Interviewer: What is the target?

Designer: A HIT family protein from Halobacteria, possibly just one domain of it. The site is a largely helical patch that mixes charged side chains with small residues.

Interviewer: The target sequence is: MSDCVFCEIVADAESAHRLYEDDRTLAVLDDAPAATGHALVVPKAHHETLTDMPGDLASAVFWTVQRVAAGIEDALDPDGVSVVQSNGAAAGQEIGHAHVHVVPRHGDDDVTVSWPDDGEVDAETARRLRDAL

The starting binder is a nanobody, numbered sequentially along its chain: QVQLVESGGGLVQAGGSLRLSCAASGSISSIFSMGWYRQAPGKQREVVATSFSHLGPVYADSVKGRFTISRDNDKNTVDLQMNNLKPEDTADYYCRARLEEGGRITDKYWGQGTQVTVSS

The two are predicted to dock like this:
């Protein structure tokens, strides 16, 4: 039984401003945007995270992300576009339905996407990751 | 490759009208968007109007109600009807196209520009 806000949006064409839709994906405006034109892209099927999706569905989602980003560029002429997808509470995921933020950026905006950069490279970690892939 | 050629610029008095046209030629598979940008001397380029293949047109706030973009898919042209022109509309006007080729959205293609001067 779904308490998922994105599943409700998928089911109800009037619940959000729809930007793009195909058989498997939906793009809508964020209802609490970080910038004018802040969009969300979701799979229509409920999957909590990126790695929970079948690979072909993940590809379809990012196909829609590319199209939405290009449309934002052509319609709004931003200085840049941030694409952000988070998996798990520690990464900031607040809704358990995979969603990709597509955020128009401007040179003096107050949108923050950053990481600390004071870590060191660990060659053993690199080897372990290569072996897993 | 795609080439874009603009025409229709010129000198016009404030309150007048001009119609710009942009013709696209070359290997044109599918158009994602075509539009008009402008750049006044000493200013940054700005978007004026964009025509999308599957959506209605989008206009900058400064030109809404005065400018109309239209496209002829048979001729691969995009026109900009500019009415009630103001001195602030004085700029070089550039056509831009973006294609969709084999499922890939291409880089932007630009024309060489056409000068519009609106005298007071």
């Amino acid at each position: 039984m779904s308490d998922c806000v994105f599943c409700e949006i998928v089911a109800d064409a009037e619940s959000a401003h729809r930007l793009y839709e195909d058989d498997r994906t939906l793009a809508v405006l964020d209802d609490a945007p970080a910038a004018t034109g802040h969009a969300l892209v979701v799979p229509k099927a409920h999957h909590e995270t990126l790695t929970d999706m079948p690979g072909d569905l993940a590809s379809a989602v990012f196909w829609t992300v590319q199209r939405v980003a290009a449309g934002i560029e052509d319609a709004l002429d931003p200085d840049g576009v941030s694409v952000v997808q988070s998996n798990g509470a520690a990464a900031g995921q607040e809704i358990g339905h995979a969603h990709v933020h597509v955020v128009p950026r401007h040179g003096d905006d107050d949108v923050t996407v950053s990481w600390p950069d004071d870590g060191e490279v660990d060659a053993e970690t690199a080897r372990r990751l290569r072996d897993a892939l | 490759q795609v080439q874009l050629v603009e025409s229709g610029g010129g000198l016009v008095q404030a309150g007048g009208s001009l119609r710009l046209s942009c013709a696209a030629s070359g290997s044109i598979s599918s158009i994602f968007s075509m539009g008009w940008y402008r750049q006044a001397p000493g200013k940054q380029r700005e978007v004026v109007a964009t025509s999308f293949s599957h959506l209605g047109p989008v206009y900058a706030d400064s030109v809404k109600g005065r400018f109309t973009i239209s496209r002829d898919n048979d001729k691969n042209t995009v026109d900009l009807q500019m009415n009630n022109l103001k001195p602030e509309d004085t700029a070089d006007y550039y056509c831009r196209a973006r294609l969709e080729e084999g499922g890939r959205i291409t880089d932007k293609y630009w024309g060489q520009g056409t000068q519009v001067t609106v005298s007071s």

How do they meet?

Designer: The binder's S33, T50, R96 and R98 gather around the target's D74. Its F32 and I105 lie against the target's R67 and A70, and its F52 and V58 against A75. Every structure and binding outcome here comes from computation, not experiment.

Interviewer: Each step is compared with the baseline, the best design so far. How does V58A, in the binder's CDR2, alter recognition?

Designer: Predicted recognition improves greatly, and V58A enters the baseline. Alanine rests on the target's A75 just as valine does, but in CDR3, G103 gains a backbone hydrogen bond to the target's R67, and I105 reaches Q66. The smaller side chain may let the whole binder settle more closely.

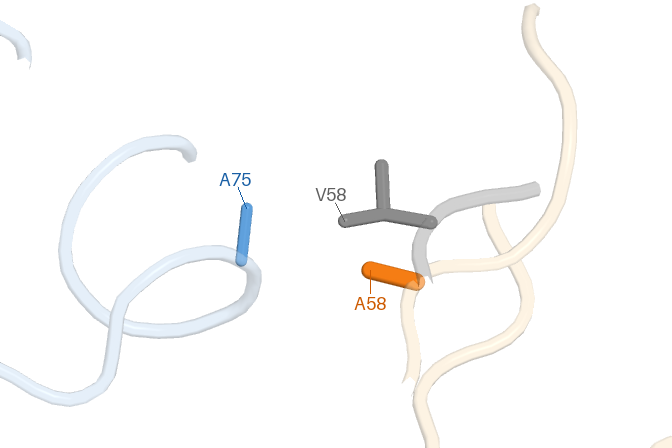
V58A beside the target's A75, with the old side chain gray, the new one orange and target residues blue. Each close-up shows one of several predicted models, with close polar atoms joined by dashes; some don't hold up in repeat predictions, and the text doesn't count them.

Interviewer: Does R104P, in CDR3, leave affinity intact?

Designer: No, predicted affinity drops. Arginine lies against the target's W63, whereas proline only grazes Q66, and the bond from the binder's G103 to R67 disappears. Proline's ring restricts the backbone, which may disturb its neighbour.

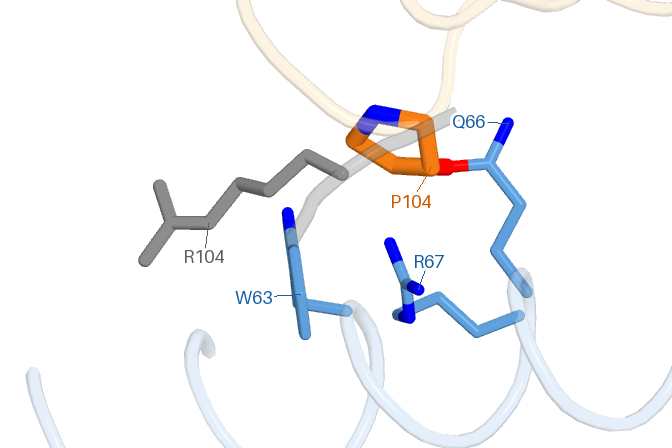
R104P with the target's W63, Q66 and R67.

Interviewer: Would R96Y, G103E and R104I, all in CDR3, tighten or loosen the grip?

Designer: Loosen it, the prediction says. Y96 touches the target's D74 but cannot keep arginine's salt bridge, though the binder's K108 forms one. E103 contacts the target's W63 in place of glycine's bond to R67, I104 finds no lasting partner, and I105 leaves Q66. No single change can be blamed.

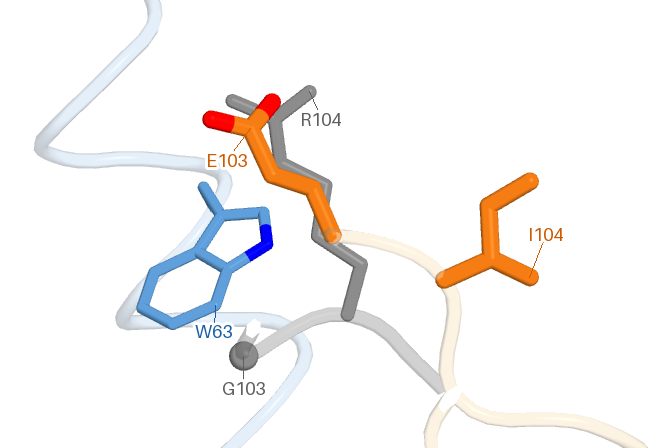
G103E and R104I near the target's W63, with the old binder laid onto the new pose.

Interviewer: I'm thinking about S33R in CDR1, with R96A. Worth it?

Designer: Probably not; binding is predicted to fall sharply, with no reliable docking. The pair removes a hydrogen bond and a salt bridge to the target's D74. An arginine at 33 apparently cannot make up for both.

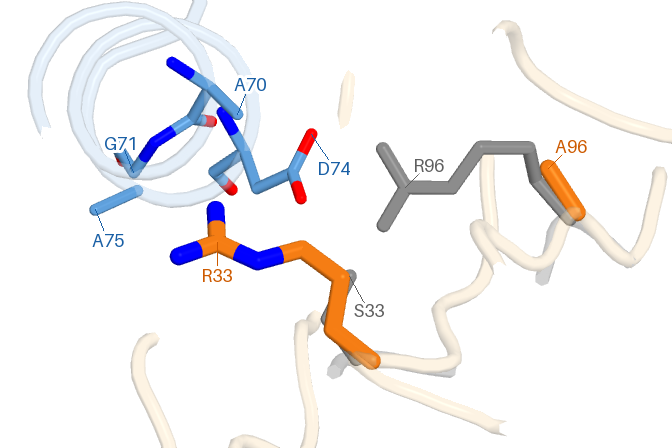
S33R and R96A laid onto the baseline pose, with the target's A70, G71, D74 and A75.

Interviewer: How does R98K, in CDR3, affect recognition?

Designer: Modelled recognition becomes far worse, and the binder's placement is uncertain. R98 lies on the target's A70 and forms salt bridges with both E73 and D74. Lysine keeps the charge, so arginine's broad, forked tip is probably what spans the two acids.

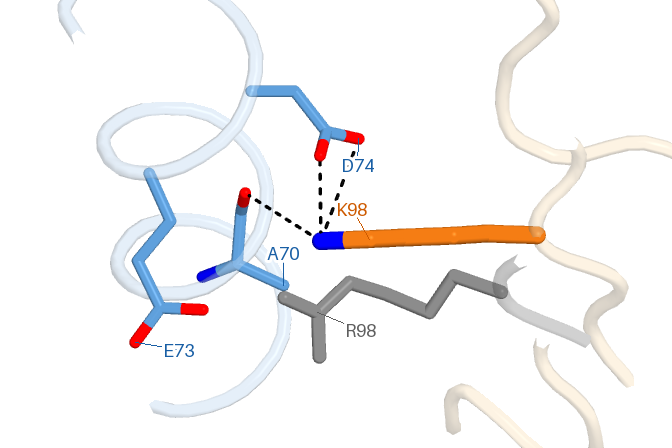
R98K with the target's A70, E73 and D74.

Interviewer: Does affinity survive S33A, A58V and I105L together?

Designer: No, predicted affinity drops steeply. With no trustworthy pose, I can only read the old contacts. S33A removes the hydroxyl that bonds to the target's D74, A58V undoes the earlier gain, and I105L reshapes a side chain lying across Q66, R67 and A70.

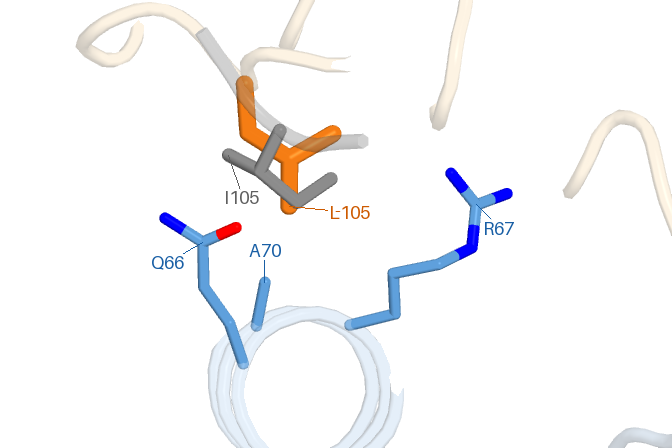
I105L with the target's Q66, R67 and A70.

Interviewer: Would F52I and A58K in CDR2, plus R96Q, tighten or loosen the grip?

Designer: Loosen it greatly, by prediction. I52 trades the target's A75 for G71, K58 stays on A75, and neutral Q96 only brushes D74, without a salt bridge. The binder's H54 and L55 reach the target's Y20, and R98 bonds to the A70 backbone, but framework V47 loses D77 and G103 loses R67. That suggests a shifted, poorer fit.

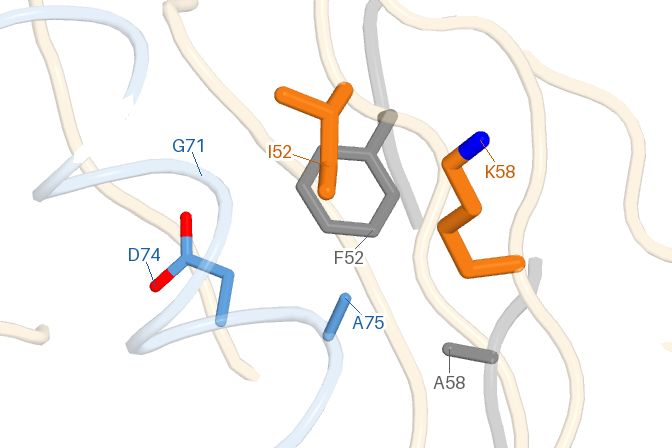
F52I and A58K with the target's G71, D74 and A75.

Interviewer: What about R98K with E100Y, also in CDR3? Worth it?

Designer: Probably not; a large loss of binding is predicted, and no convincing complex emerges. Tyrosine gives up E100's salt bridge to the target's R67. Since R98K is so damaging alone, all we learn is that E100Y doesn't rescue it.

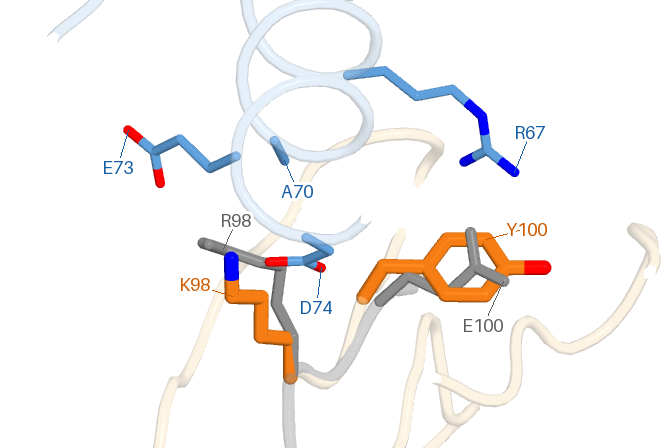
R98K and E100Y laid onto the baseline pose, with the target's R67, A70, E73 and D74.

Interviewer: How do F52Y, R98N and G103N alter recognition?

Designer: Predicted recognition worsens severely, leaving no dependable pose. N98 is too short and lacks the charge to bridge the target's E73 and D74, which may be explanation enough. But Y52 also adds a hydroxyl to the ring lying on D74 and A75, and N103 replaces a flexible glycine bonded to R67.

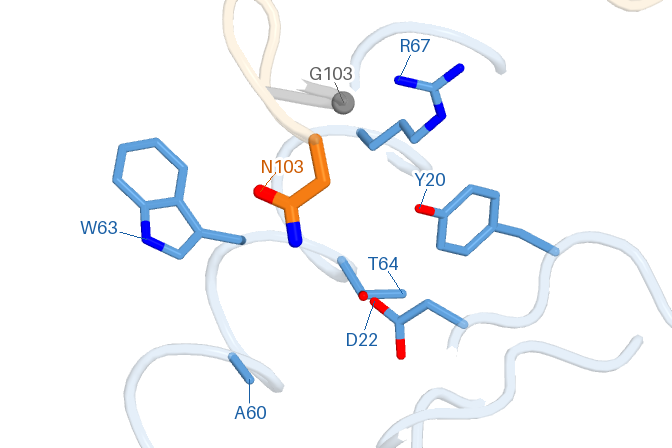
G103N laid onto the baseline pose, with target residues including W63, T64 and R67.

Interviewer: Do F32L in CDR1 and H54Y in CDR2 leave affinity intact?

Designer: No, computed affinity falls a long way, and the docking is unresolved. F32 covers the target's R67, A70 and G71, while H54 hardly reaches R67. Losing the ring at 32 seems the likelier cause, though this step cannot separate the two.

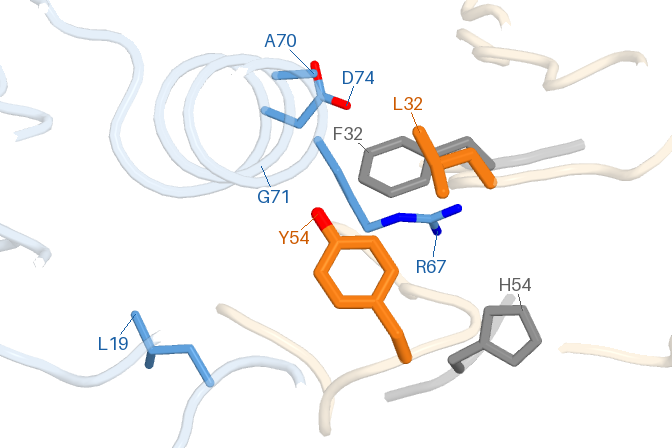
F32L and H54Y with the target's L19, R67, A70, G71 and D74.

Interviewer: Would T50V and L55F, both in CDR2, tighten or loosen the grip?

Designer: They are predicted to tighten it, and both join the baseline. L55 has no stable contact, whereas F55 nestles against the target's L19, Y20, R67 and V68, a largely hydrophobic surface suited to a ring. V50 still touches D74 but loses threonine's bond to its backbone, and the binder's framework Y37 now supplies one. The binder's V47 moves from D77 to A75 and F52 gains G71, while R98 loses A70 and G103 its bond to R67. The new ring plausibly drives the gain, but neither change appears alone.

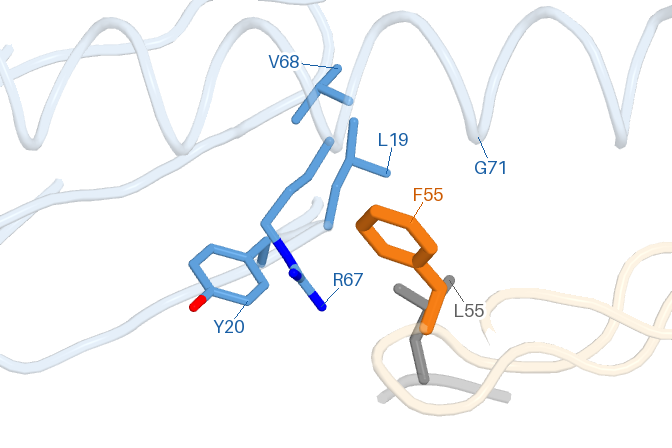
L55F with the target's L19, Y20, R67, V68 and G71, the old binder laid onto the new pose.

Interviewer: Now H54Y, with E101T and G102E in CDR3. Worth it?

Designer: Probably, yes. A gain in binding is predicted, and all three carry forward. H54 by now rests on the target's Y20, and the larger tyrosine extends that contact to W63 and R67. The binder's R98 also bonds to the A70 backbone. Positions 101 and 102 make no steady contact before or after, so I suspect Y54, although indirect effects on the loop remain possible.

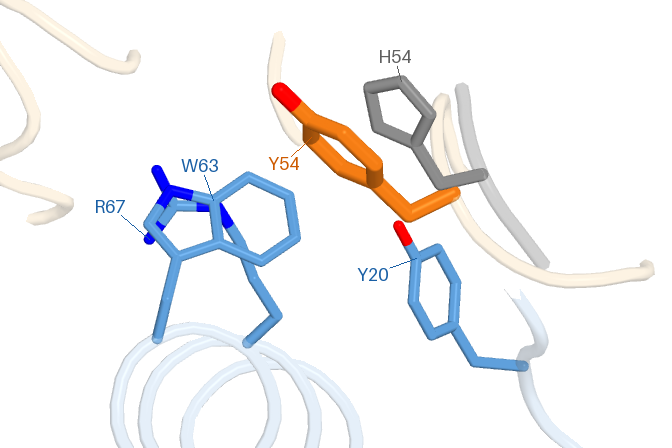
H54Y with the target's Y20, W63 and R67.

Interviewer: How does F32L alone alter recognition?

Designer: Recognition is predicted to be much worse. Leucine only skims the target's R67 and leaves A70 and G71. The binder's I105 loses R67 too, and R98 swaps its backbone bond to A70 for packing on A70 and D74. Alanine and glycine leave a flat stretch of helix, which a broad ring seems to cover far better.

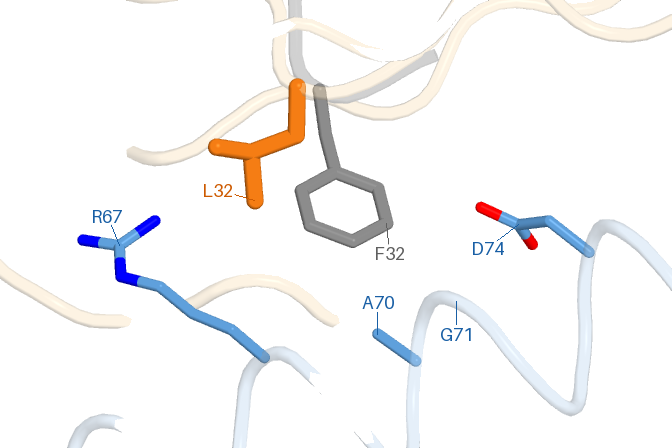
F32L with the target's R67, A70, G71 and D74.

Interviewer: Does F55Y leave affinity intact?

Designer: No, modelled affinity drops. Tyrosine keeps the target's Y20 and touches L19, but hydrogen bonds to the backbone of R67 and V68 replace phenylalanine's packing on them. Burying a hydroxyl means stripping away its water, and the new bonds may not repay that cost.

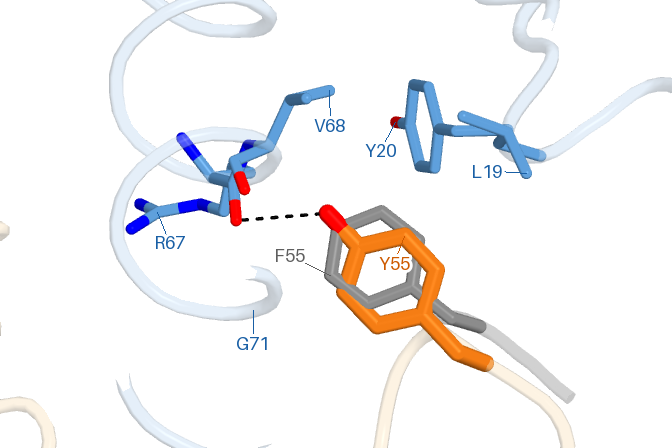
F55Y with the target's L19, Y20, R67, V68 and G71.

Interviewer: Would F32I, F55E and I105A tighten or loosen the grip?

Designer: Loosen it drastically, in the prediction, with no credible pose. Three hydrophobic contacts around the target's R67 are altered at once: position 32 loses its ring, 55 brings a charge toward Y20 and V68, and 105 shrinks. Any of them could contribute.

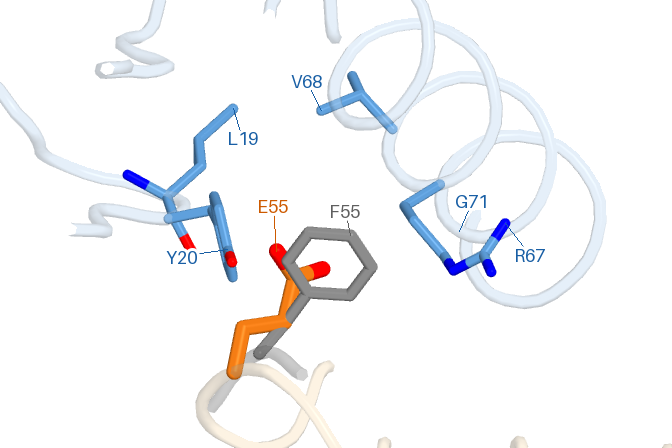
F55E laid onto the baseline pose, with the target's L19, Y20, R67, V68 and G71.

Interviewer: I'm thinking about I105L by itself. Worth it?

Designer: Not for binding; little change is expected, so the baseline keeps isoleucine. Leucine holds the target's Q66 and R67 and lets go of A70, which the binder's R98 now packs against. A similar hydrophobic side chain appears to serve about as well.

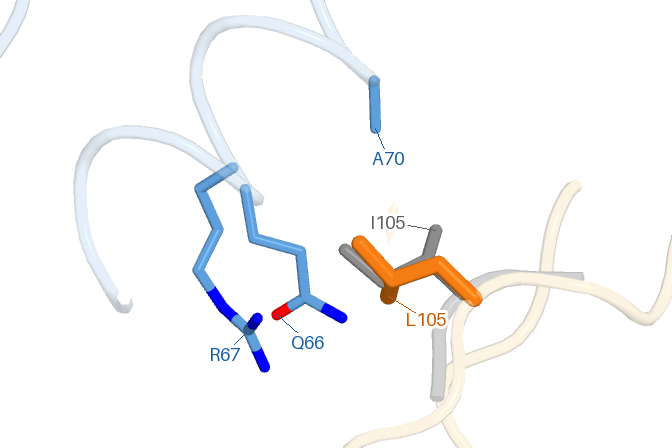
I105L with the target's Q66, R67 and A70.

Interviewer: How do A58T, G103D and I105T alter recognition?

Designer: Predicted recognition worsens. T58 still sits on the target's A75, but D103 loses the backbone bond that glycine makes to Q66 in this baseline. The smaller, polar T105 only brushes Q66, R67 and A70, and the binder's R98 again trades its bond to A70 for packing. A looser CDR3 is a plausible cause, though added bulk at 58 may matter too.

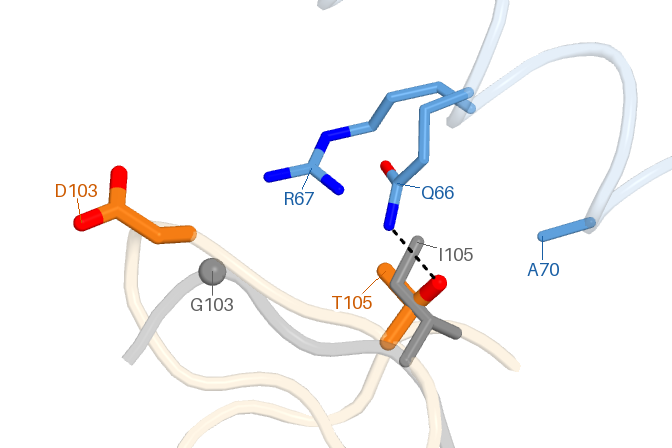
I105T and G103D with the target's Q66, R67 and A70.

Interviewer: Which design is best overall?

Designer: The one carrying T50V, H54Y, L55F, V58A, E101T and G102E. It is predicted to bind far better than the start, with a confidently modelled interface.

Its sequence is: QVQLVESGGGLVQAGGSLRLSCAASGSISSIFSMGWYRQAPGKQREVVAVSFSYFGPAYADSVKGRFTISRDNDKNTVDLQMNNLKPEDTADYYCRARLETEGRITDKYWGQGTQVTVSS

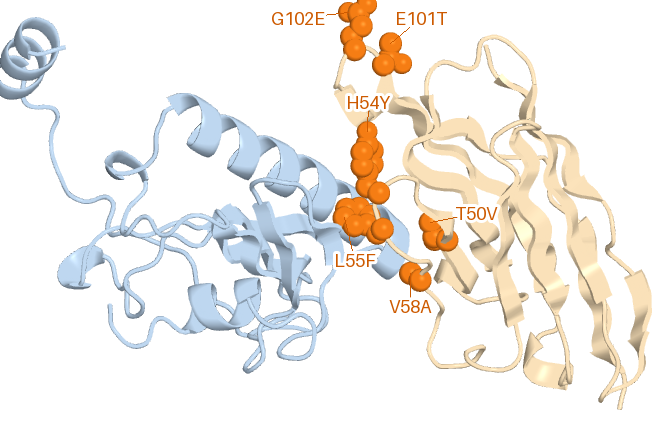
The final complex, with the target pale blue, the binder pale orange and side chains that differ from the start as orange spheres.

Interviewer: So what does this target want from a binder?

Designer: The predictions favor a polar cluster around the target's D74: serine at binder position 33 and arginines at 96 and 98, the latter also reaching E73. They favor rings beside it, with F32 over A70 and G71, F52 over G71 to A75, Y54 against Y20 and W63, and F55 against Y20, R67 and V68. Position 58 does best as a small alanine, 105 accepts isoleucine or leucine, and the best design keeps E100 paired with the target's R67 and a glycine at 103.

The clearest things to avoid, each seen alone, are lysine at 98, leucine at 32, valine at 58, proline at 104 and tyrosine at 55. Keeping the charge or general character of a side chain is often not enough here, because the predictions also favor a particular shape.